User: Which surface does this minibinder cover? Its target is a Bacillus protein known as group-specific protein, or possibly one domain of it.

Target: MMNLKKEFNKQAFLEKNGEFSKNKLKDFLISEIEEDTLEDTIIFLKCEIGKENERLKEDLYHGDKYDGIILDGNQYLIKKEGKQAIIIDAISEEHSKETKFTRFELPIDTLLYIIINKDKILEEL

Starting binder, 66 residues: MTKKEAKDYMKFVLRRLEENKGNPYAMLDILQEAIDYVEREYPGNPDAKKLVKKMRFHQKYIRGLL

The two are predicted to dock like this:
Amino acid sequence: MMNLKKEFNKQAFLEKNGEFSKNKLKDFLISEIEEDTLEDTIIFLKCEIGKENERLKEDLYHGDKYDGIILDGNQYLIKKEGKQAIIIDAISEEHSKETKFTRFELPIDTLLYIIINKDKILEEL
Amino acid sequence: MTKKEAKDYMKFVLRRLEENKGNPYAMLDILQEAIDYVEREYPGNPDAKKLVKKMRFHQKYIRGLL
């Protein structure tokens, strides 16, 4: 039971989120997950719900357009909701004012696996 | 530059972009002016670098509309 969500099931991800989410996940990994942001992203995802402010206060989203426990990013936001992570292309939403193809979700543990294994996952996408 | 200052400046830039919605070349120029200002005034500042990167992603989006 300890290795649930330790692997990425691409088909299940696309069935849940729609085909557009393949390229969005790829773009997210390339543009948002870099050497200087990886550690903070891992801390955010591993942090107990409600404890994020203690480690990441100034890196959290404090704007008025989105609610919840959200890690701020350059283009993408990461929202925690229960055991799910919701990835939001905030720049696209700012300009288009639409959300139809700008969001995807996956379990937090799956996202942790993906960002830690970014290069492997990018090759498999 | 502080994180609050960067967020306030980004809000200012976004307001200028909204005022020029429908004119992508003006929006690109607004973003470039803002980037040049921040890089000139806050060289080496980590929050300024993050702000500039965010503004460049806005430029990328707008260029894709052309």

Expert: It covers a mostly helical patch where the target's Ile91, Ser92 and His95 lie beside a loop carrying Asn74 and Gln75, among acidic residues such as Asp27, Asp72 and Glu94. The binder's third helix supplies most of the starting contacts, with help from the first. All structures and binding effects described here are computed predictions, not laboratory measurements. Each trial is compared with the reference, meaning the best design so far.

User: Does Y61T compromise binding relative to the starting design?

Expert: Yes, it compromises predicted binding. Tyr61, on the binder's third helix, rests against the target's Ile91, Ser92 and His95. The shorter threonine no longer reaches Ser92, and binder Lys60 loses its salt bridge to target Asp27. New contacts from binder Lys7 apparently do not compensate.

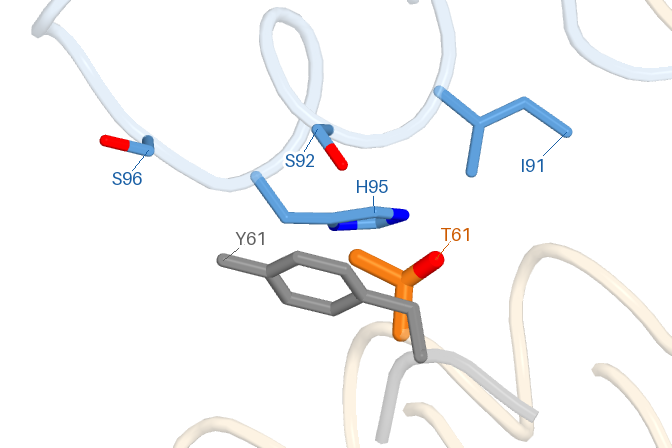
Y61T is shown with the old side chain gray, the new one orange, and target Ile91, Ser92, His95 and Ser96 blue. These views use one predicted model apiece and draw its polar contacts as dashes; the text follows the consensus of the predictions, so the two can differ.

User: Is this binder improved by I62S?

Expert: It appears not; predicted binding worsens sharply. Ile62, also on the third helix, lies against target His95. With serine, the binder cannot be placed reliably, so its contacts are unknown. A small polar side chain may remove hydrophobic support for the interface or for the binder's own fold.

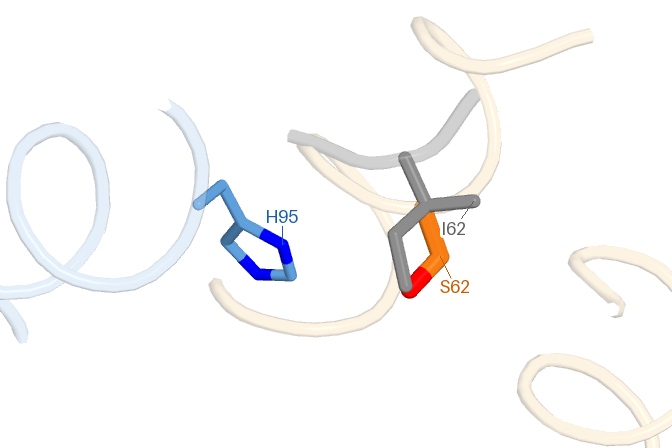
I62S is shown beside target His95.

User: Does the variant with K3N and E18Y still hold onto the target as well as before?

Expert: Yes, about as well in the prediction. Both mutations are on the binder's first helix. Asn3 touches target Glu58 as lysine does, while position 18 goes from grazing target Lys97 to having no stable partner. The starting design remains the reference.

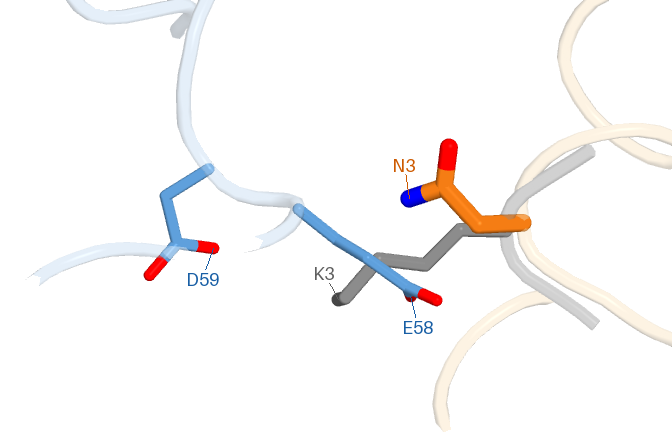
K3N is shown with target Glu58 and Asp59.

User: Does Y61N do anything to binding at all?

Expert: Yes, it is predicted to weaken it. Asparagine keeps contact with target Ile91 and His95 and hydrogen bonds to Ser92, but binder Leu14 leaves target Glu94 and binder Lys60 loses target Asp27. A hydrogen bond seems a poor exchange for tyrosine's broad ring.

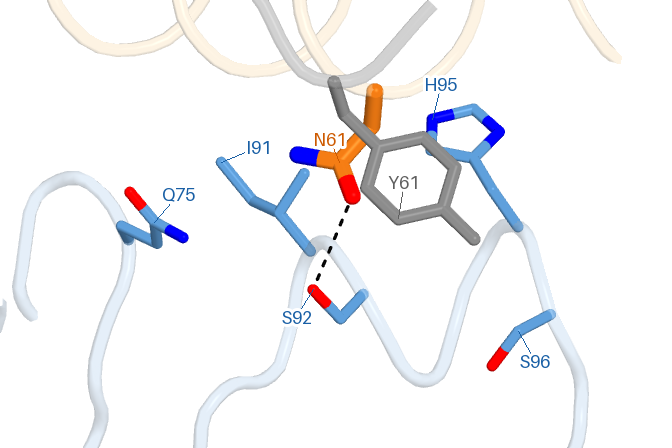
Y61N is shown with target Gln75, Ile91, Ser92, His95 and Ser96.

User: Is K21R together with F57A an upgrade?

Expert: Yes, a predicted upgrade, and both mutations enter the reference. In a binder loop, Lys21 only brushes target His95 and Lys97, whereas arginine hydrogen bonds to the His95 backbone and lies along Lys97 despite their like charges. On the third helix, alanine gives up most of Phe57's contact with target Ser31, Asn74, Gln75 and Ile91. The gain could come from arginine's reach or from removing a bulky ring from a largely polar spot; this trial cannot separate them.

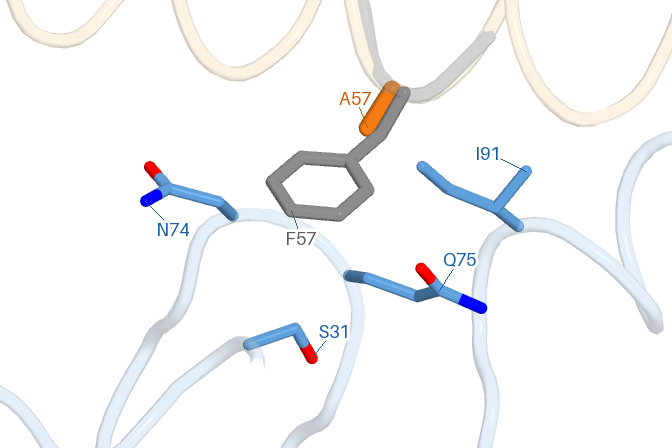
F57A is shown with target Ser31, Asn74, Gln75 and Ile91.

User: Does K53N compromise binding relative to this new reference?

Expert: No, it is a computed improvement and is carried forward. Lys53, on the third helix, forms salt bridges with target Glu34 and Asp36 and touches Asn74, while asparagine merely skims Asn74. However, binder Ala57 now meets target Ile91, and binder Lys60 hydrogen bonds to target Gln75. The shorter side chain may let the helix settle better, outweighing the lost bridges.

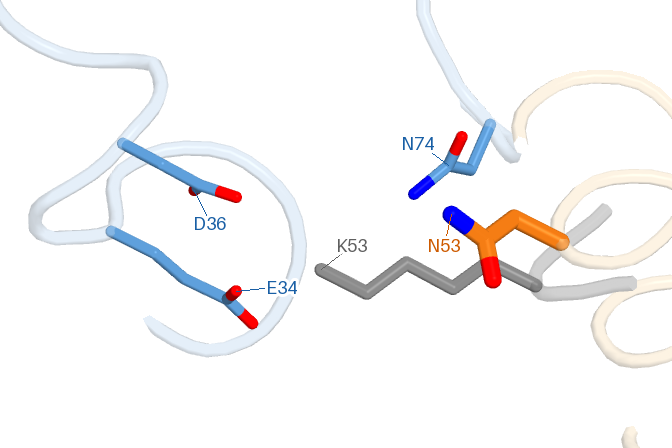
K53N is shown with target Glu34, Asp36 and Asn74.

User: Is the binder improved by H58V?

Expert: It appears not; modelled binding worsens. His58, on the third helix, contacts target Ile91, Glu94 and His95, with a hydrogen bond to His95. Valine retains only Ile91, and binder Glu18 loses the salt bridge it makes to target Lys97 in the reference. Valine probably lacks the reach and polarity this site favors.

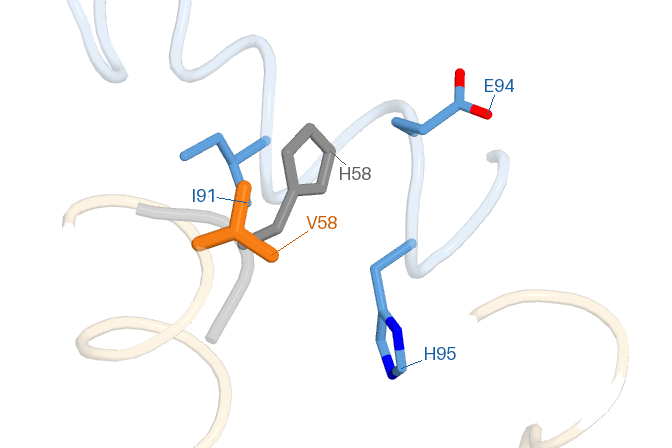
H58V is shown with target Ile91, Glu94 and His95.

User: Does the R21T variant still hold on as well as before?

Expert: Yes, it is expected to hold about as well, and the reference keeps Arg21. Threonine makes no lasting target contact, losing the hydrogen bond to the target's His95 backbone but also the like-charge approach to its Lys97. Those effects may cancel.

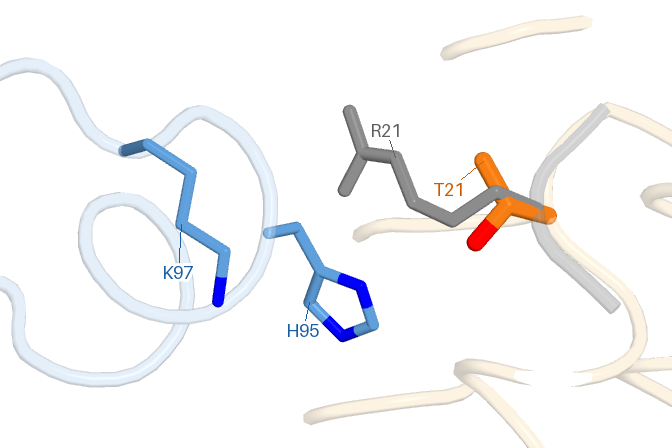
R21T is shown with target His95 and Lys97.

User: Does H58R do anything to binding?

Expert: Yes, it strengthens predicted binding and joins the reference. Arginine gives up histidine's contacts with target His95, but keeps Ile91 and forms a salt bridge with Glu94. Binder Met27, on the second helix, now reaches target His95. Unlike valine, arginine offers both a hydrocarbon stem and a charged tip, which plausibly suits a hydrophobic residue next to an acid.

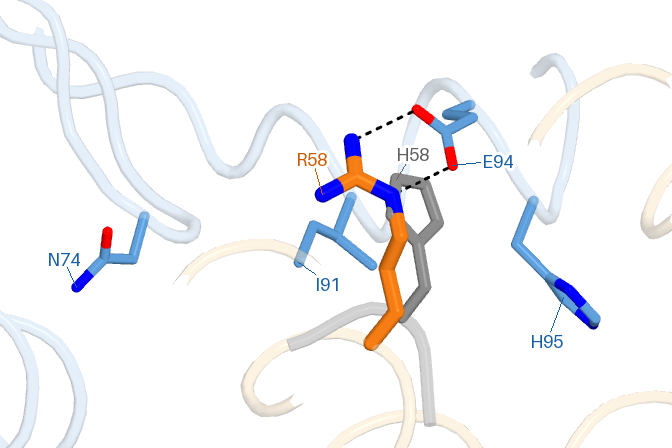
H58R is shown with target Asn74, Ile91, Glu94 and His95.

User: Is R21D an upgrade?

Expert: No, a predicted downgrade. An acid might seem a natural partner for target Lys97, but aspartate finds no steady contact. The binder loses Arg21's contact with that lysine, and its Met27 leaves target His95. Since threonine is tolerated on the earlier reference, the cost may lie in bringing negative charge toward an acidic target or in disturbing the loop.

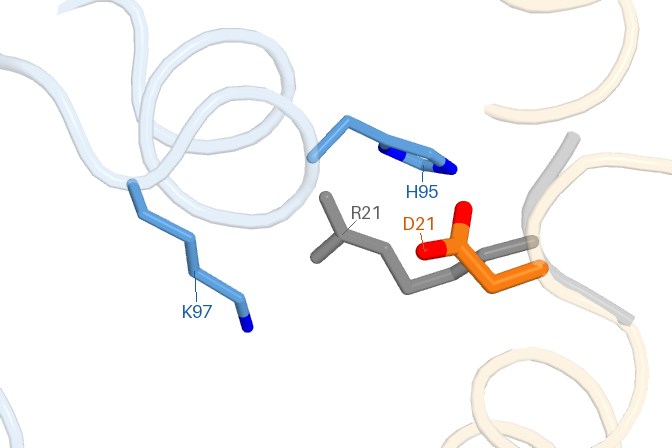
R21D is shown with target His95 and Lys97.

User: Do E18L and A57R together compromise binding relative to the reference?

Expert: Yes, severely, according to the prediction. Leucine removes binder Glu18's salt bridge to target Lys97, and binder Arg21 also parts from that lysine. Where binder Ala57 touches target Asn74, arginine instead bridges to Asp27, contacts Ser31 and hydrogen bonds to Gln75. Those attractive contacts do not rescue the pair, and either mutation could be responsible.

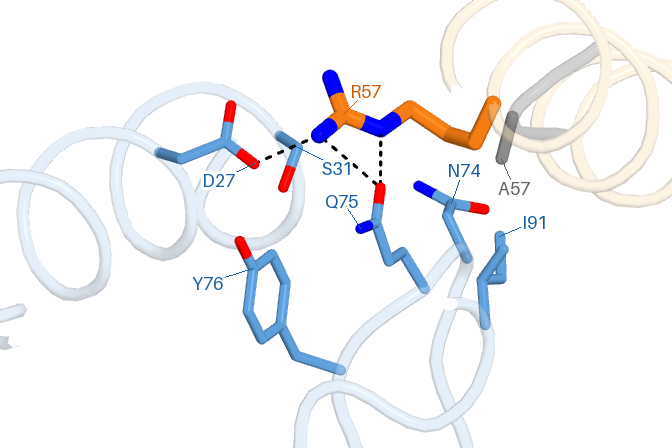
A57R is shown with target Asp27, Ser31, Asn74, Gln75, Tyr76 and Ile91.

User: Is the binder improved by K3Y?

Expert: It appears not; computed binding hardly changes, so Lys3 stays. Tyrosine still leans on target Glu58 but cannot keep the salt bridge lysine makes there in the reference. That bridge, near the binder's end, seems dispensable.

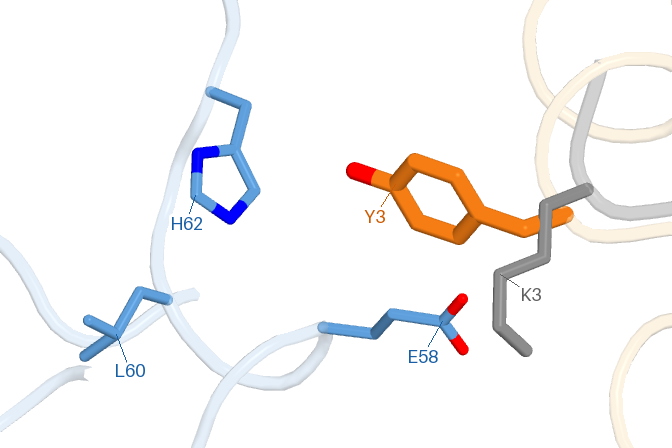
K3Y is shown with target Glu58, Leu60 and His62.

User: Does the Y61S variant still hold onto the target as well?

Expert: No, it is predicted to hold on far less well. Serine hydrogen bonds to target His95 but abandons tyrosine's packing across Ile91, Ser92 and His95. Binder Glu18, Arg21 and Met27 lose contacts too, suggesting that the ring helps position other parts of the interface.

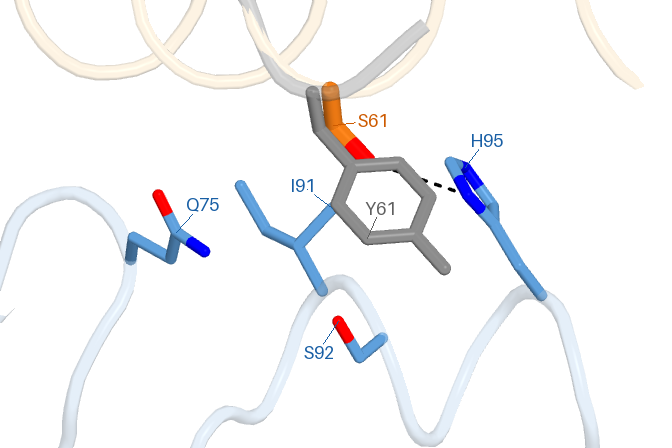
Y61S is shown with target Gln75, Ile91, Ser92 and His95.

User: Does K7Y do anything to binding at all?

Expert: Not really, it is neutral in the prediction and is not kept. Lys7, on the binder's first helix, only grazes target His62, and tyrosine only grazes target Asp64. Neither seems engaged enough to matter.

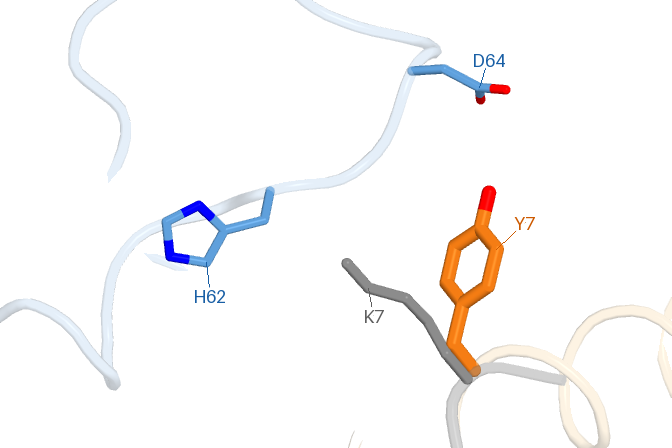
K7Y is shown with target His62 and Asp64.

User: Is Y61H an upgrade?

Expert: No, a large predicted downgrade. Histidine touches target Ile91, Ser92 and His95 just as tyrosine does, so the contacts do not explain the drop. Its smaller, more polar ring may cover the patch less effectively.

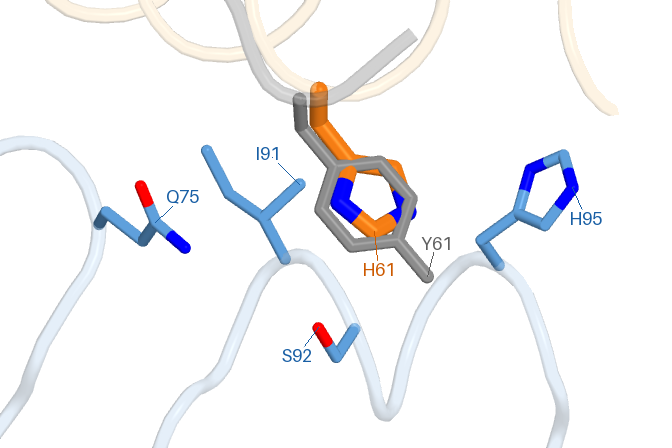
Y61H is shown with target Gln75, Ile91, Ser92 and His95.

User: Do E18F and K60A together compromise binding relative to the reference?

Expert: Yes, modelled binding suffers greatly. The salt bridges from binder Glu18 to target Lys97 and from binder Lys60 to target Asp27 both disappear. The binder sits differently, with Ala60 disengaged and Phe18 against target Ile91, Ser92 and His95, the patch that binder Tyr61 covers in the reference. Lost charge pairs or a competing ring could drive the shift, but neither mutation is tested alone.

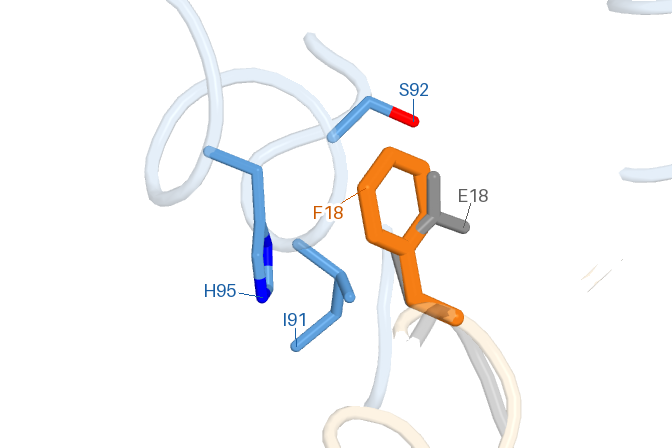
E18F is shown with target Ile91, Ser92 and His95, with the old binder laid onto the new pose.

User: Which design comes out best overall?

Expert: The one carrying K21R, K53N, F57A and H58R. It is predicted to bind far better than the start, with a confidently modelled interface.

Final binder: MTKKEAKDYMKFVLRRLEENRGNPYAMLDILQEAIDYVEREYPGNPDAKKLVNKMRARQKYIRGLL

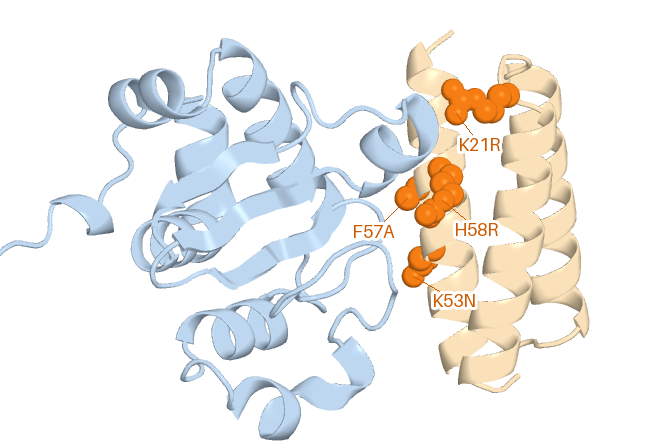
The whole final complex is shown with the target pale blue, the binder pale orange, and side chains that differ from the start as orange spheres.

User: What does this target want from a binder?

Expert: The predictions favor a third helix that covers the target's Ile91, Ser92 and His95 with a large aromatic side chain. Binder Tyr61 beats threonine, asparagine, serine and histidine there, and its hydrophobic neighbor Ile62 does far better than serine. At binder position 58, they favor a long, positive side chain spanning target Ile91 and Glu94. Smaller residues suit binder positions 53 and 57, facing target Asn74, although the support for Ala57 comes only from paired mutations.

Around this center, the favored design pairs binder Glu18, Lys54 and Lys60 with target Lys97, Asp72 and Asp27, respectively, though no trial isolates the worth of these bridges. Binder positions 3 and 7 tolerate the mutations tried. The predictions argue against shrinking Tyr61 or Ile62 to polar residues, placing valine at 58 or aspartate at 21, and assuming that an added salt bridge or hydrogen bond must make a better binder.